The target is an excisionase-family DNA binding domain-containing protein from Nocardioides.

Target sequence: METQTVYEVADEFRCGREKIAKTAREHGIGMNLGGSAGWRFTAADKEALREALKPKQAVPVARRRRRRAAA

Starting antibody Fv, numbered sequentially along each chain: VH: EVQLLESGGGLVQPGGSLRLSCAASGLDISTSRMTWVRQAPGKGLEWVSGIYNEQGFIYYADSVKGRFTISRDNSKNTLYLQMNSLRAEDTAVYYCAKFDQRPPLLEYWGQGTLVTVSS VL: DIQMTQSPSSLSASVGDRVTITCRSSQGISVQLAWYQQKPEKAPQSLIYAASNLVSGVPSRFSGSGSGTDFTLTISNLQPEDFATYYCQQLEVLPYTFGGGTKVEIK

Backbone model:
Amino acid sequence: METQTVYEVADEFRCGREKIAKTAREHGIGMNLGGSAGWRFTAADKEALREALKPKQAVPVARRRRRRAAA
Amino acid sequence: EVQLLESGGGLVQPGGSLRLSCAASGLDISTSRMTWVRQAPGKGLEWVSGIYNEQGFIYYADSVKGRFTISRDNSKNTLYLQMNSLRAEDTAVYYCAKFDQRPPLLEYWGQGTLVTVSS
Amino acid sequence: DIQMTQSPSSLSASVGDRVTITCRSSQGISVQLAWYQQKPEKAPQSLIYAASNLVSGVPSRFSGSGSGTDFTLTISNLQPEDFATYYCQQLEVLPYTFGGGTKVEIK
Repeated sequence: METQTVYEVADEFRCGREKIAKTAREHGIGMNLGGSAGWRFTAADKEALREALKPKQAVPVARRRRRRAAA
Repeated sequence: EVQLLESGGGLVQPGGSLRLSCAASGLDISTSRMTWVRQAPGKGLEWVSGIYNEQGFIYYADSVKGRFTISRDNSKNTLYLQMNSLRAEDTAVYYCAKFDQRPPLLEYWGQGTLVTVSS
Repeated sequence: DIQMTQSPSSLSASVGDRVTITCRSSQGISVQLAWYQQKPEKAPQSLIYAASNLVSGVPSRFSGSGSGTDFTLTISNLQPEDFATYYCQQLEVLPYTFGGGTKVEIK
């Protein structure tokens, strides 16, 4: 399973580690292993982070309610 | 509607093995974040293992690491828990649950399947 | 692992009562905490996510509060269907540990 650390993603995005972690938590992206292991991101997680970091990106309305509204 | 149905529980001797299944309908196992949670008789809930993205990021509780293996078969829309080297303290009802990461929650739960590990 | 300490372990109450259950984490988890209700012989059902938000369909007599390490579930105007065991779960850091549970019994 290929994942990148918050350090690697921050370096690639030219963005602070704290901002990456905050964005990940707020948008439910990646996994937090705690301690020095920290946040881990897959390639799909990185794509989601790029979208969430755009200036116009709104935080989605609580997904739980919308998941029960099946078409 | 989402439904999760566990099966494969039963009586097994210490050191034995069992494979639990969680058949899903109303959700796609291949893109869902799935979790196993267990509950010993008369006791609280214990997080066991999860598979947490489409690339299969997997994590285990220390109490089962090296003995249990979580997996999924996308063609059967089924989550599995292979349990090896079973111990008396593994006796529990095992639930599968769908983890929602946005916001974090175990949203849907199966009915559970009982595993009894006894001499 | 983050330890979750839930109190009380049990309580007795009457229909109409207001009950309060607390959950304390061994380290900060922001608001990444959920509450679940479990009735005998049944799987848990979700009640609250992100410490204070009701899951759709959960009665408004349930409320949650807290952040950091100290969290509270409150049930106002307790109803017969509310007699159950309640669990908190932290969802900030793997493994996502549960509290020990609080059994709410009829007085």

All structures here are computer models, and every effect on binding is predicted from them rather than measured.

## Trial 1: heavy Y52Q and Q55N

The template, meaning the best design so far, begins as the starting Fv. Y52Q and Q55N shrink two CDR-H2 residues: heavy Y52, which rests against target M31, and heavy Q55, which meets target M1.

Predicted affinity is essentially unchanged, so neither replacement is kept. Both new residues retain their partners, while a shift in pose brings heavy F57 against target T3. Touching target M31 from here apparently needs no aromatic ring.

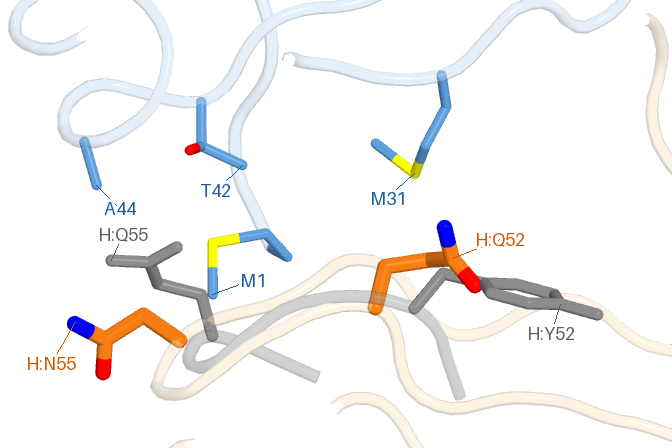
Heavy Y52Q and Q55N with target M1, M31, T42 and A44, showing old side chains in gray, new ones in orange and target residues in blue. Here and below, any dashes link polar atoms that lie close in one sampled model; the text counts only contacts that most of the models share.

## Trial 2: light V93E and Y96W

In CDR-L3, light V93E puts an acid where valine contacts target G34, and light Y96W enlarges a ring lying against target M31.

The pair is expected to enhance affinity and enters the template. Light E93 reaches target N32 as well as G34, and light W96 stays on target M31. The pose adjusts: heavy F57 trades target M31 and L33 for T3 and T42, and heavy Y59 picks up target M31. Fuller coverage of this loop may explain the gain, but neither replacement can take sole credit.

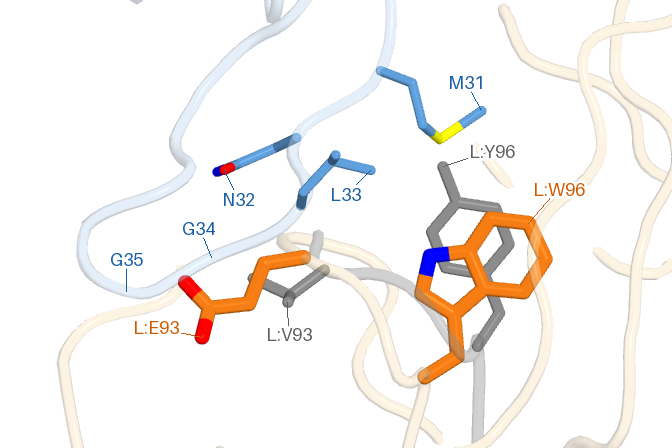
Light V93E and Y96W beside target M31 through G35.

## Trial 3: heavy R102K

Heavy R102K exchanges one positive side chain for another in CDR-H3. The arginine leans on target H27 and hydrogen bonds to that residue's backbone, while its own backbone bonds to target R66.

Little change in affinity is expected, and the template stands. Lysine still touches target H27, but both hydrogen bonds disappear as the pose moves, and light V55 leaves target R67. These interactions seem to contribute little.

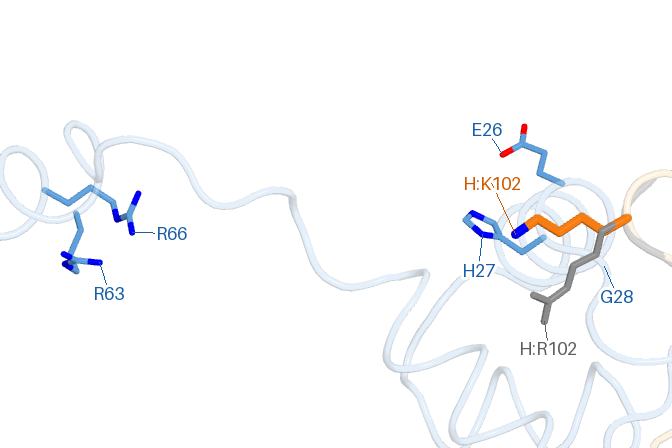
Heavy R102K with target E26, H27, G28, R63 and R66.

## Trial 4: heavy L105I and light L94D

Heavy L105I reshapes a side chain touching target R66. Light L94D introduces an acid where leucine nestles against target M31 and L33 and shares a backbone hydrogen bond with target N32.

Predicted affinity is far lower, and both are discarded. The complex cannot be modelled reliably, so the new contacts are unknown. Burying a charge beside two hydrophobic side chains is a plausible cause, although the isoleucine could also contribute.

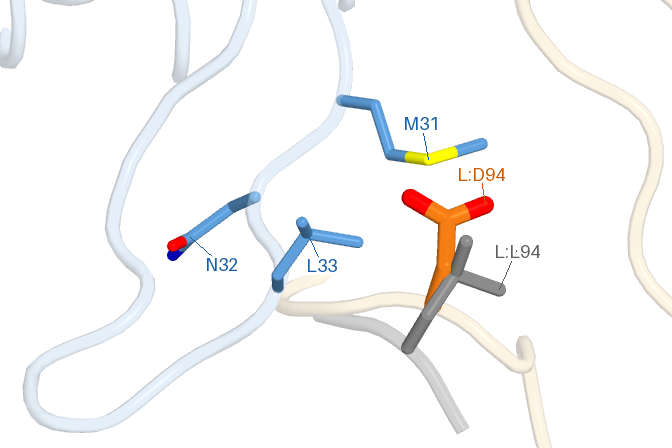
Light L94D with target M31, N32 and L33.

## Trial 5: light S30F

Light S30F places an aromatic ring in CDR-L1, where serine only grazes target R25.

This replacement is expected to enhance affinity and is carried forward. Light F30 now lies against target R25, while the shifted pose separates light V55 from target R67. Arginine offers an aliphatic stem and a flat, positive head, both of which suit a ring, so the added packing probably accounts for the gain.

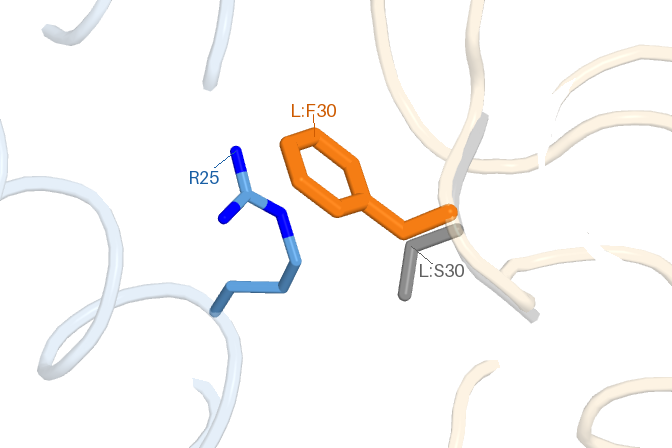
Light S30F next to target R25.

## Trial 6: heavy G56A and F57M

Heavy G56A adds a methyl group at a position with no consistent target contact. Next door, heavy F57M replaces a ring that touches target M1, T3 and T42.

Predicted affinity is higher, and both join the template. In the new pose, heavy M57 gives up target M1, keeps T3 and T42, and adds G30, M31, R40 and F41. Heavy A56 just brushes target T3 and T42. Flexible methionine may follow this surface better than a rigid ring, and alanine may steady the loop, but their effects are not separated.

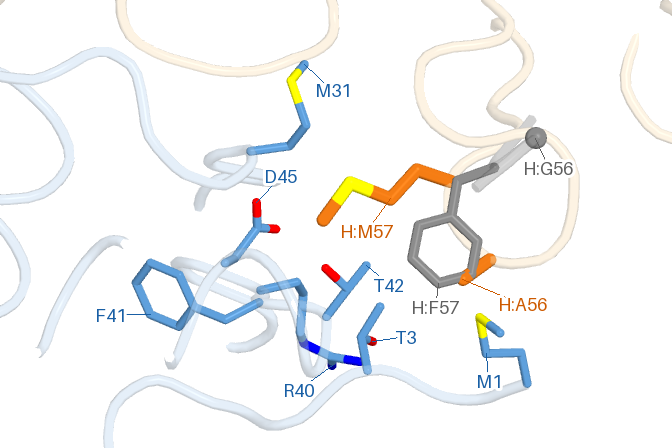
Heavy G56A and F57M among target M1, T3, M31, R40, F41, T42 and D45.

## Trial 7: heavy R102K and Y108F

Heavy R102K replaces an arginine whose contact is now just the hydrogen bond to the target H27 backbone. Heavy Y108F removes the hydroxyl from a tyrosine that skims target R66.

Expected affinity stays level, so neither is retained. The pose shifts, lysine rests on target H27 without the bond, and phenylalanine finds no lasting partner. Both original contacts look peripheral.

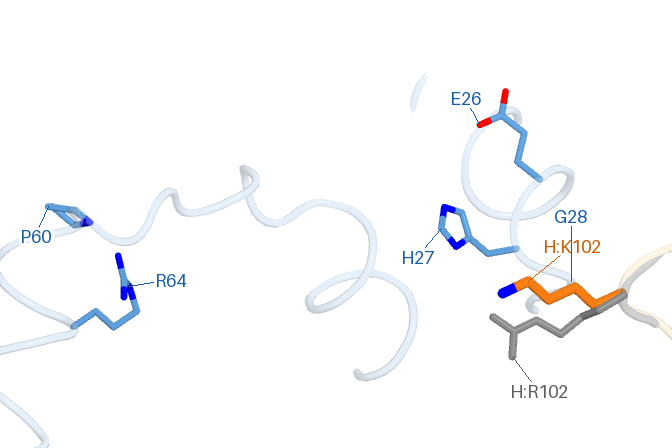
Heavy R102K with target E26, H27, G28, P60 and R64.

## Trial 8: heavy N53H

Heavy N53H puts an imidazole ring in CDR-H2, where asparagine scarcely reaches target T42.

The template stays, since predicted affinity hardly moves. Histidine makes fuller contact with target T42, but heavy M57 loses target R40 as the pose adjusts. The two effects may cancel.

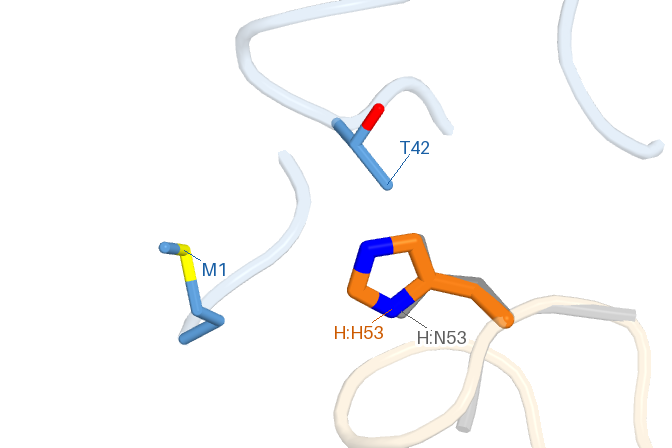
Heavy N53H near target M1 and T42.

## Trial 9: heavy R102K

Heavy R102K is tested alone on the current template, where arginine hydrogen bonds to the backbone of target H27.

Again, no real difference in affinity is predicted, and arginine remains. Lysine substitutes simple packing against target H27 in a shifted pose, which suggests the bond is dispensable.

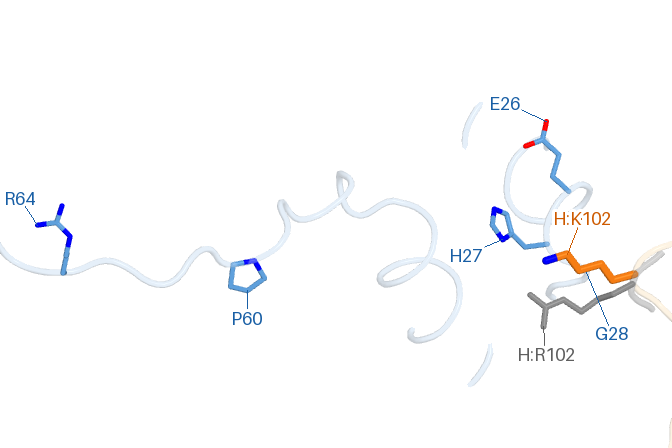
Heavy R102K alongside target E26, H27, G28, P60 and R64.

## Trial 10: light W96F

Light W96F reduces the size of the aromatic side chain resting on target M31.

Predicted affinity is comparable, and the template keeps tryptophan. Phenylalanine maintains the contact, although light L94 loses target L33. A single ring seems sufficient against the methionine in this setting.

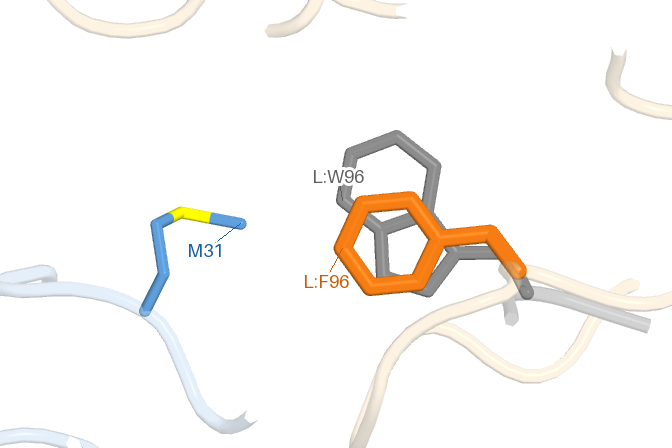
Light W96F beside target M31.

## Trial 11: light Y49L

Light Y49L replaces a framework tyrosine that lies against target R63 and hydrogen bonds to its backbone.

The replacement is expected to leave affinity much as it is and is not adopted. Leucine makes no persistent target contact. Target R63 belongs to the arginine-rich tail, whose likely flexibility could make individual contacts worth little.

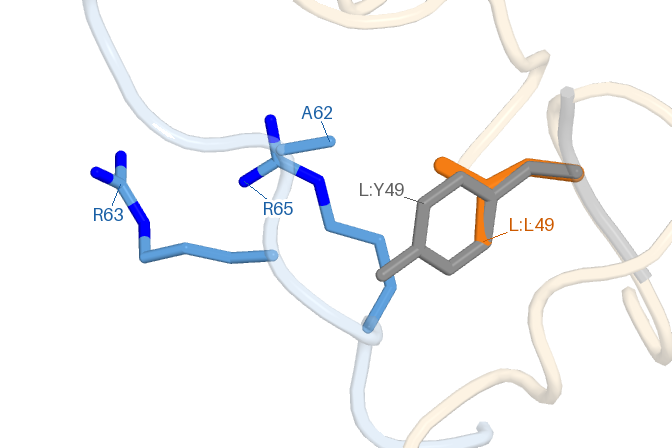
Light Y49L with target A62, R63 and R65.

## Trial 12: heavy N53W and Q101W

Heavy N53W and Q101W introduce two tryptophans. Heavy N53 has only a glancing contact with target T42, whereas heavy Q101 sits against target G28 and hydrogen bonds to the backbone of target G30.

Together they are expected to reduce affinity sharply, and both are dropped. Heavy W53 has no steady partner, and heavy W101 keeps target G28 but lacks the bond. Heavy M57 also loses target G30, while heavy E107 gains a salt bridge to target R65. This glycine-rich loop probably prefers a slim polar partner, though either tryptophan could be responsible.

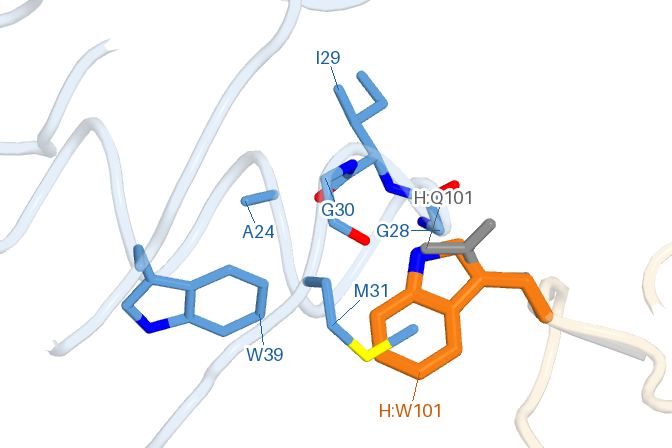
Heavy Q101W with target A24, G28, I29, G30, M31 and W39.

## Trial 13: light Y49Q

Light Y49Q puts an amide in place of the tyrosine that packs and hydrogen bonds at target R63.

Predicted affinity is about the same, leaving the template unchanged. The pose moves, and glutamine does not engage the target consistently. With both leucine and glutamine tolerated, this position appears to matter little.

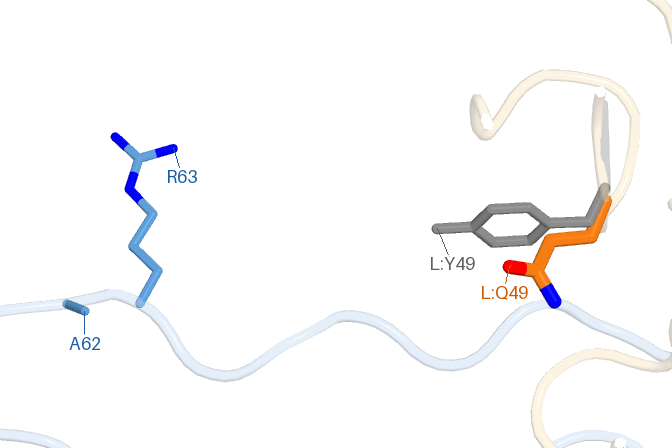
Light Y49Q near target A62 and R63.

## Trial 14: heavy F99D and light L94S

Heavy F99D places an acid where phenylalanine lightly touches target M31. Light L94S shortens the leucine that covers target M31 and L33 and bonds to target N32, backbone to backbone.

Expected affinity falls steeply, and neither is kept. Serine preserves the backbone bond but loses both hydrophobic contacts. In the altered pose, heavy R33 takes over from heavy Q101 in bonding to the target G30 backbone. Lost leucine packing would fit trial 4 too, but both trials include a second replacement, and removing the phenylalanine could itself disturb CDR-H3.

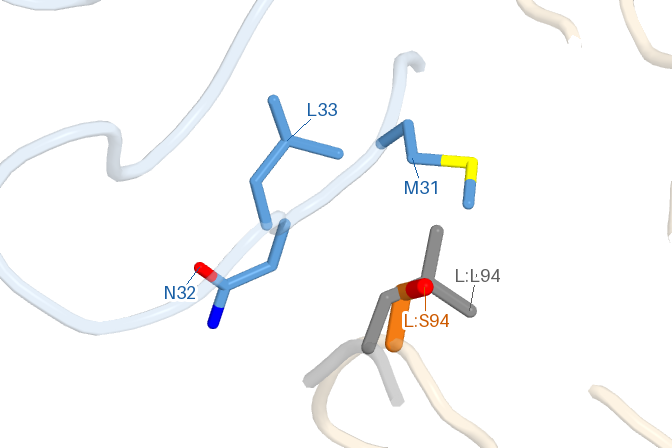
Light L94S with target M31, N32 and L33.

## Trial 15: heavy N53H and R102K

This trial combines heavy N53H, where asparagine grazes target T42, with heavy R102K, where arginine bonds to the target H27 backbone.

The combination is predicted to be neutral for affinity and is set aside. Histidine settles against target T42 and lysine against target H27, much as each does alone, with no sign of cooperation.

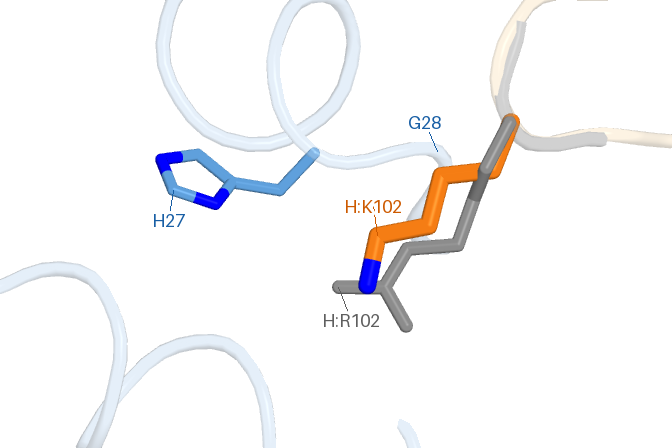
Heavy R102K with target H27 and G28, the old binder overlaid on the new pose.

## Trial 16: heavy N53H and light Y49F

Heavy N53H, at the fringe of target T42, now accompanies light Y49F, which removes the hydroxyl from the tyrosine that packs and bonds at target R63.

Predicted affinity matches the template closely, so nothing carries forward. After a pose shift, histidine touches target M1 and T42, while phenylalanine has no stable contact. Given the earlier trials, both positions are probably just permissive.

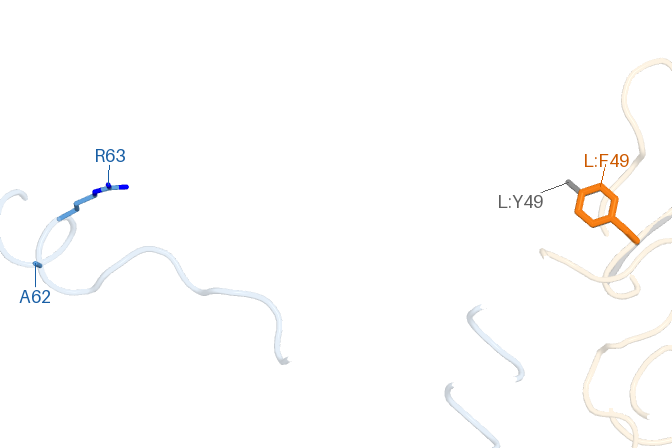
Light Y49F beside target A62 and R63.

## Trial 17: heavy R102K and E107T

Heavy R102K replaces the arginine bonded to target H27, and heavy E107T removes a negative charge. That glutamate forms salt bridges with target R64 and R67 in the starting design, but here only brushes target R65 and R66.

No appreciable affinity change is expected, and the template holds. The pose shifts, with lysine against target H27 and threonine lacking a regular partner. The acid seems to provide no firm anchor for the tail.

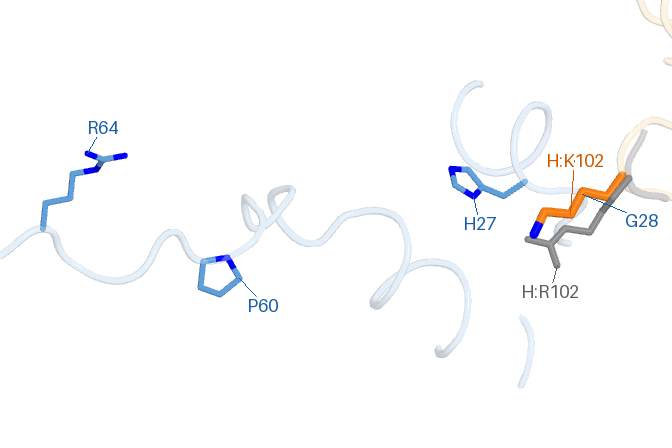
Heavy R102K with target H27, G28, P60 and R64.

## Trial 18: light S56P

Light S56P introduces proline into CDR-L2, where serine contacts target R66 and shares a backbone hydrogen bond with target R67.

Predicted affinity remains similar, and serine stays. Proline, which has no backbone NH to donate, keeps neither interaction in the shifted pose. This again suggests that single contacts with the tail are expendable.

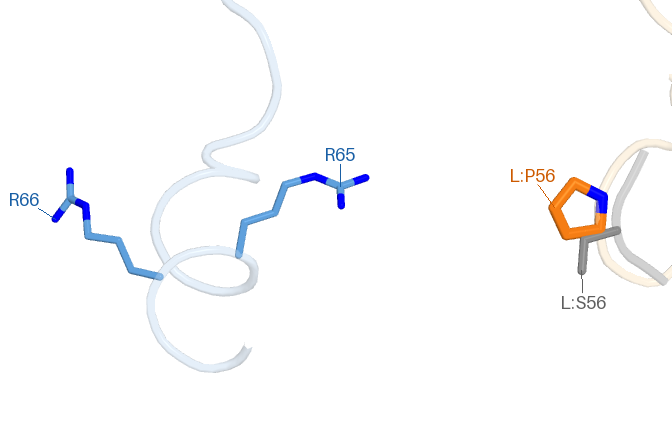
Light S56P near target R65 and R66.

## The resulting design

The best design is the template from trial 6, carrying heavy G56A and F57M with light S30F, V93E and Y96W. Its predicted affinity is far higher than that of the starting Fv, and its interface is modelled with confidence.

Final sequence: VH: EVQLLESGGGLVQPGGSLRLSCAASGLDISTSRMTWVRQAPGKGLEWVSGIYNEQAMIYYADSVKGRFTISRDNSKNTLYLQMNSLRAEDTAVYYCAKFDQRPPLLEYWGQGTLVTVSS VL: DIQMTQSPSSLSASVGDRVTITCRSSQGIFVQLAWYQQKPEKAPQSLIYAASNLVSGVPSRFSGSGSGTDFTLTISNLQPEDFATYYCQQLEELPWTFGGGTKVEIK

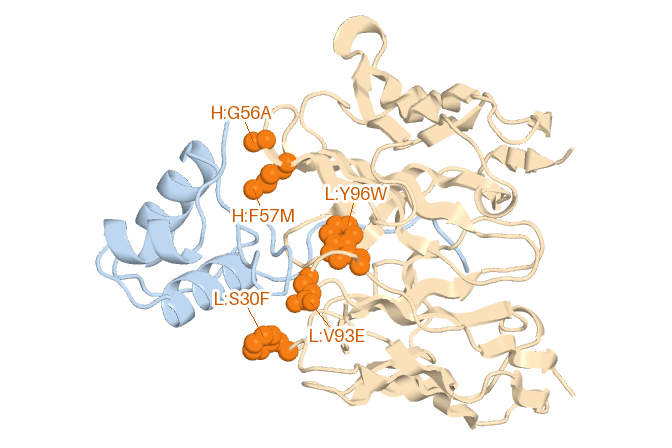
The whole final complex, with the target in pale blue, the binder in pale orange and side chains that differ from the start as orange spheres.

The predictions favor close coverage of the target loop from G28 to G34. Target M31 and L33 take hydrophobic partners: leucine at light 94 and aromatic rings at light 96 and heavy 59. Flexible methionine at heavy 57, introduced with alanine at heavy 56, extends this patch to target R40 through T42. Polar residues complete it, with heavy Q101 bonding to the target G30 backbone and light E92 and E93 meeting target N32. At target R25, the predictions favor an aromatic ring at light 30 alongside the salt bridge from light E92.

The replacements to avoid are acidic or small polar residues at light 94, an acid at heavy 99, and tryptophans at heavy 53 and 101, although each warning rests on paired replacements. Individual contacts with the target's arginine-rich tail, and the choice of arginine or lysine at heavy 102, make little difference to predicted affinity.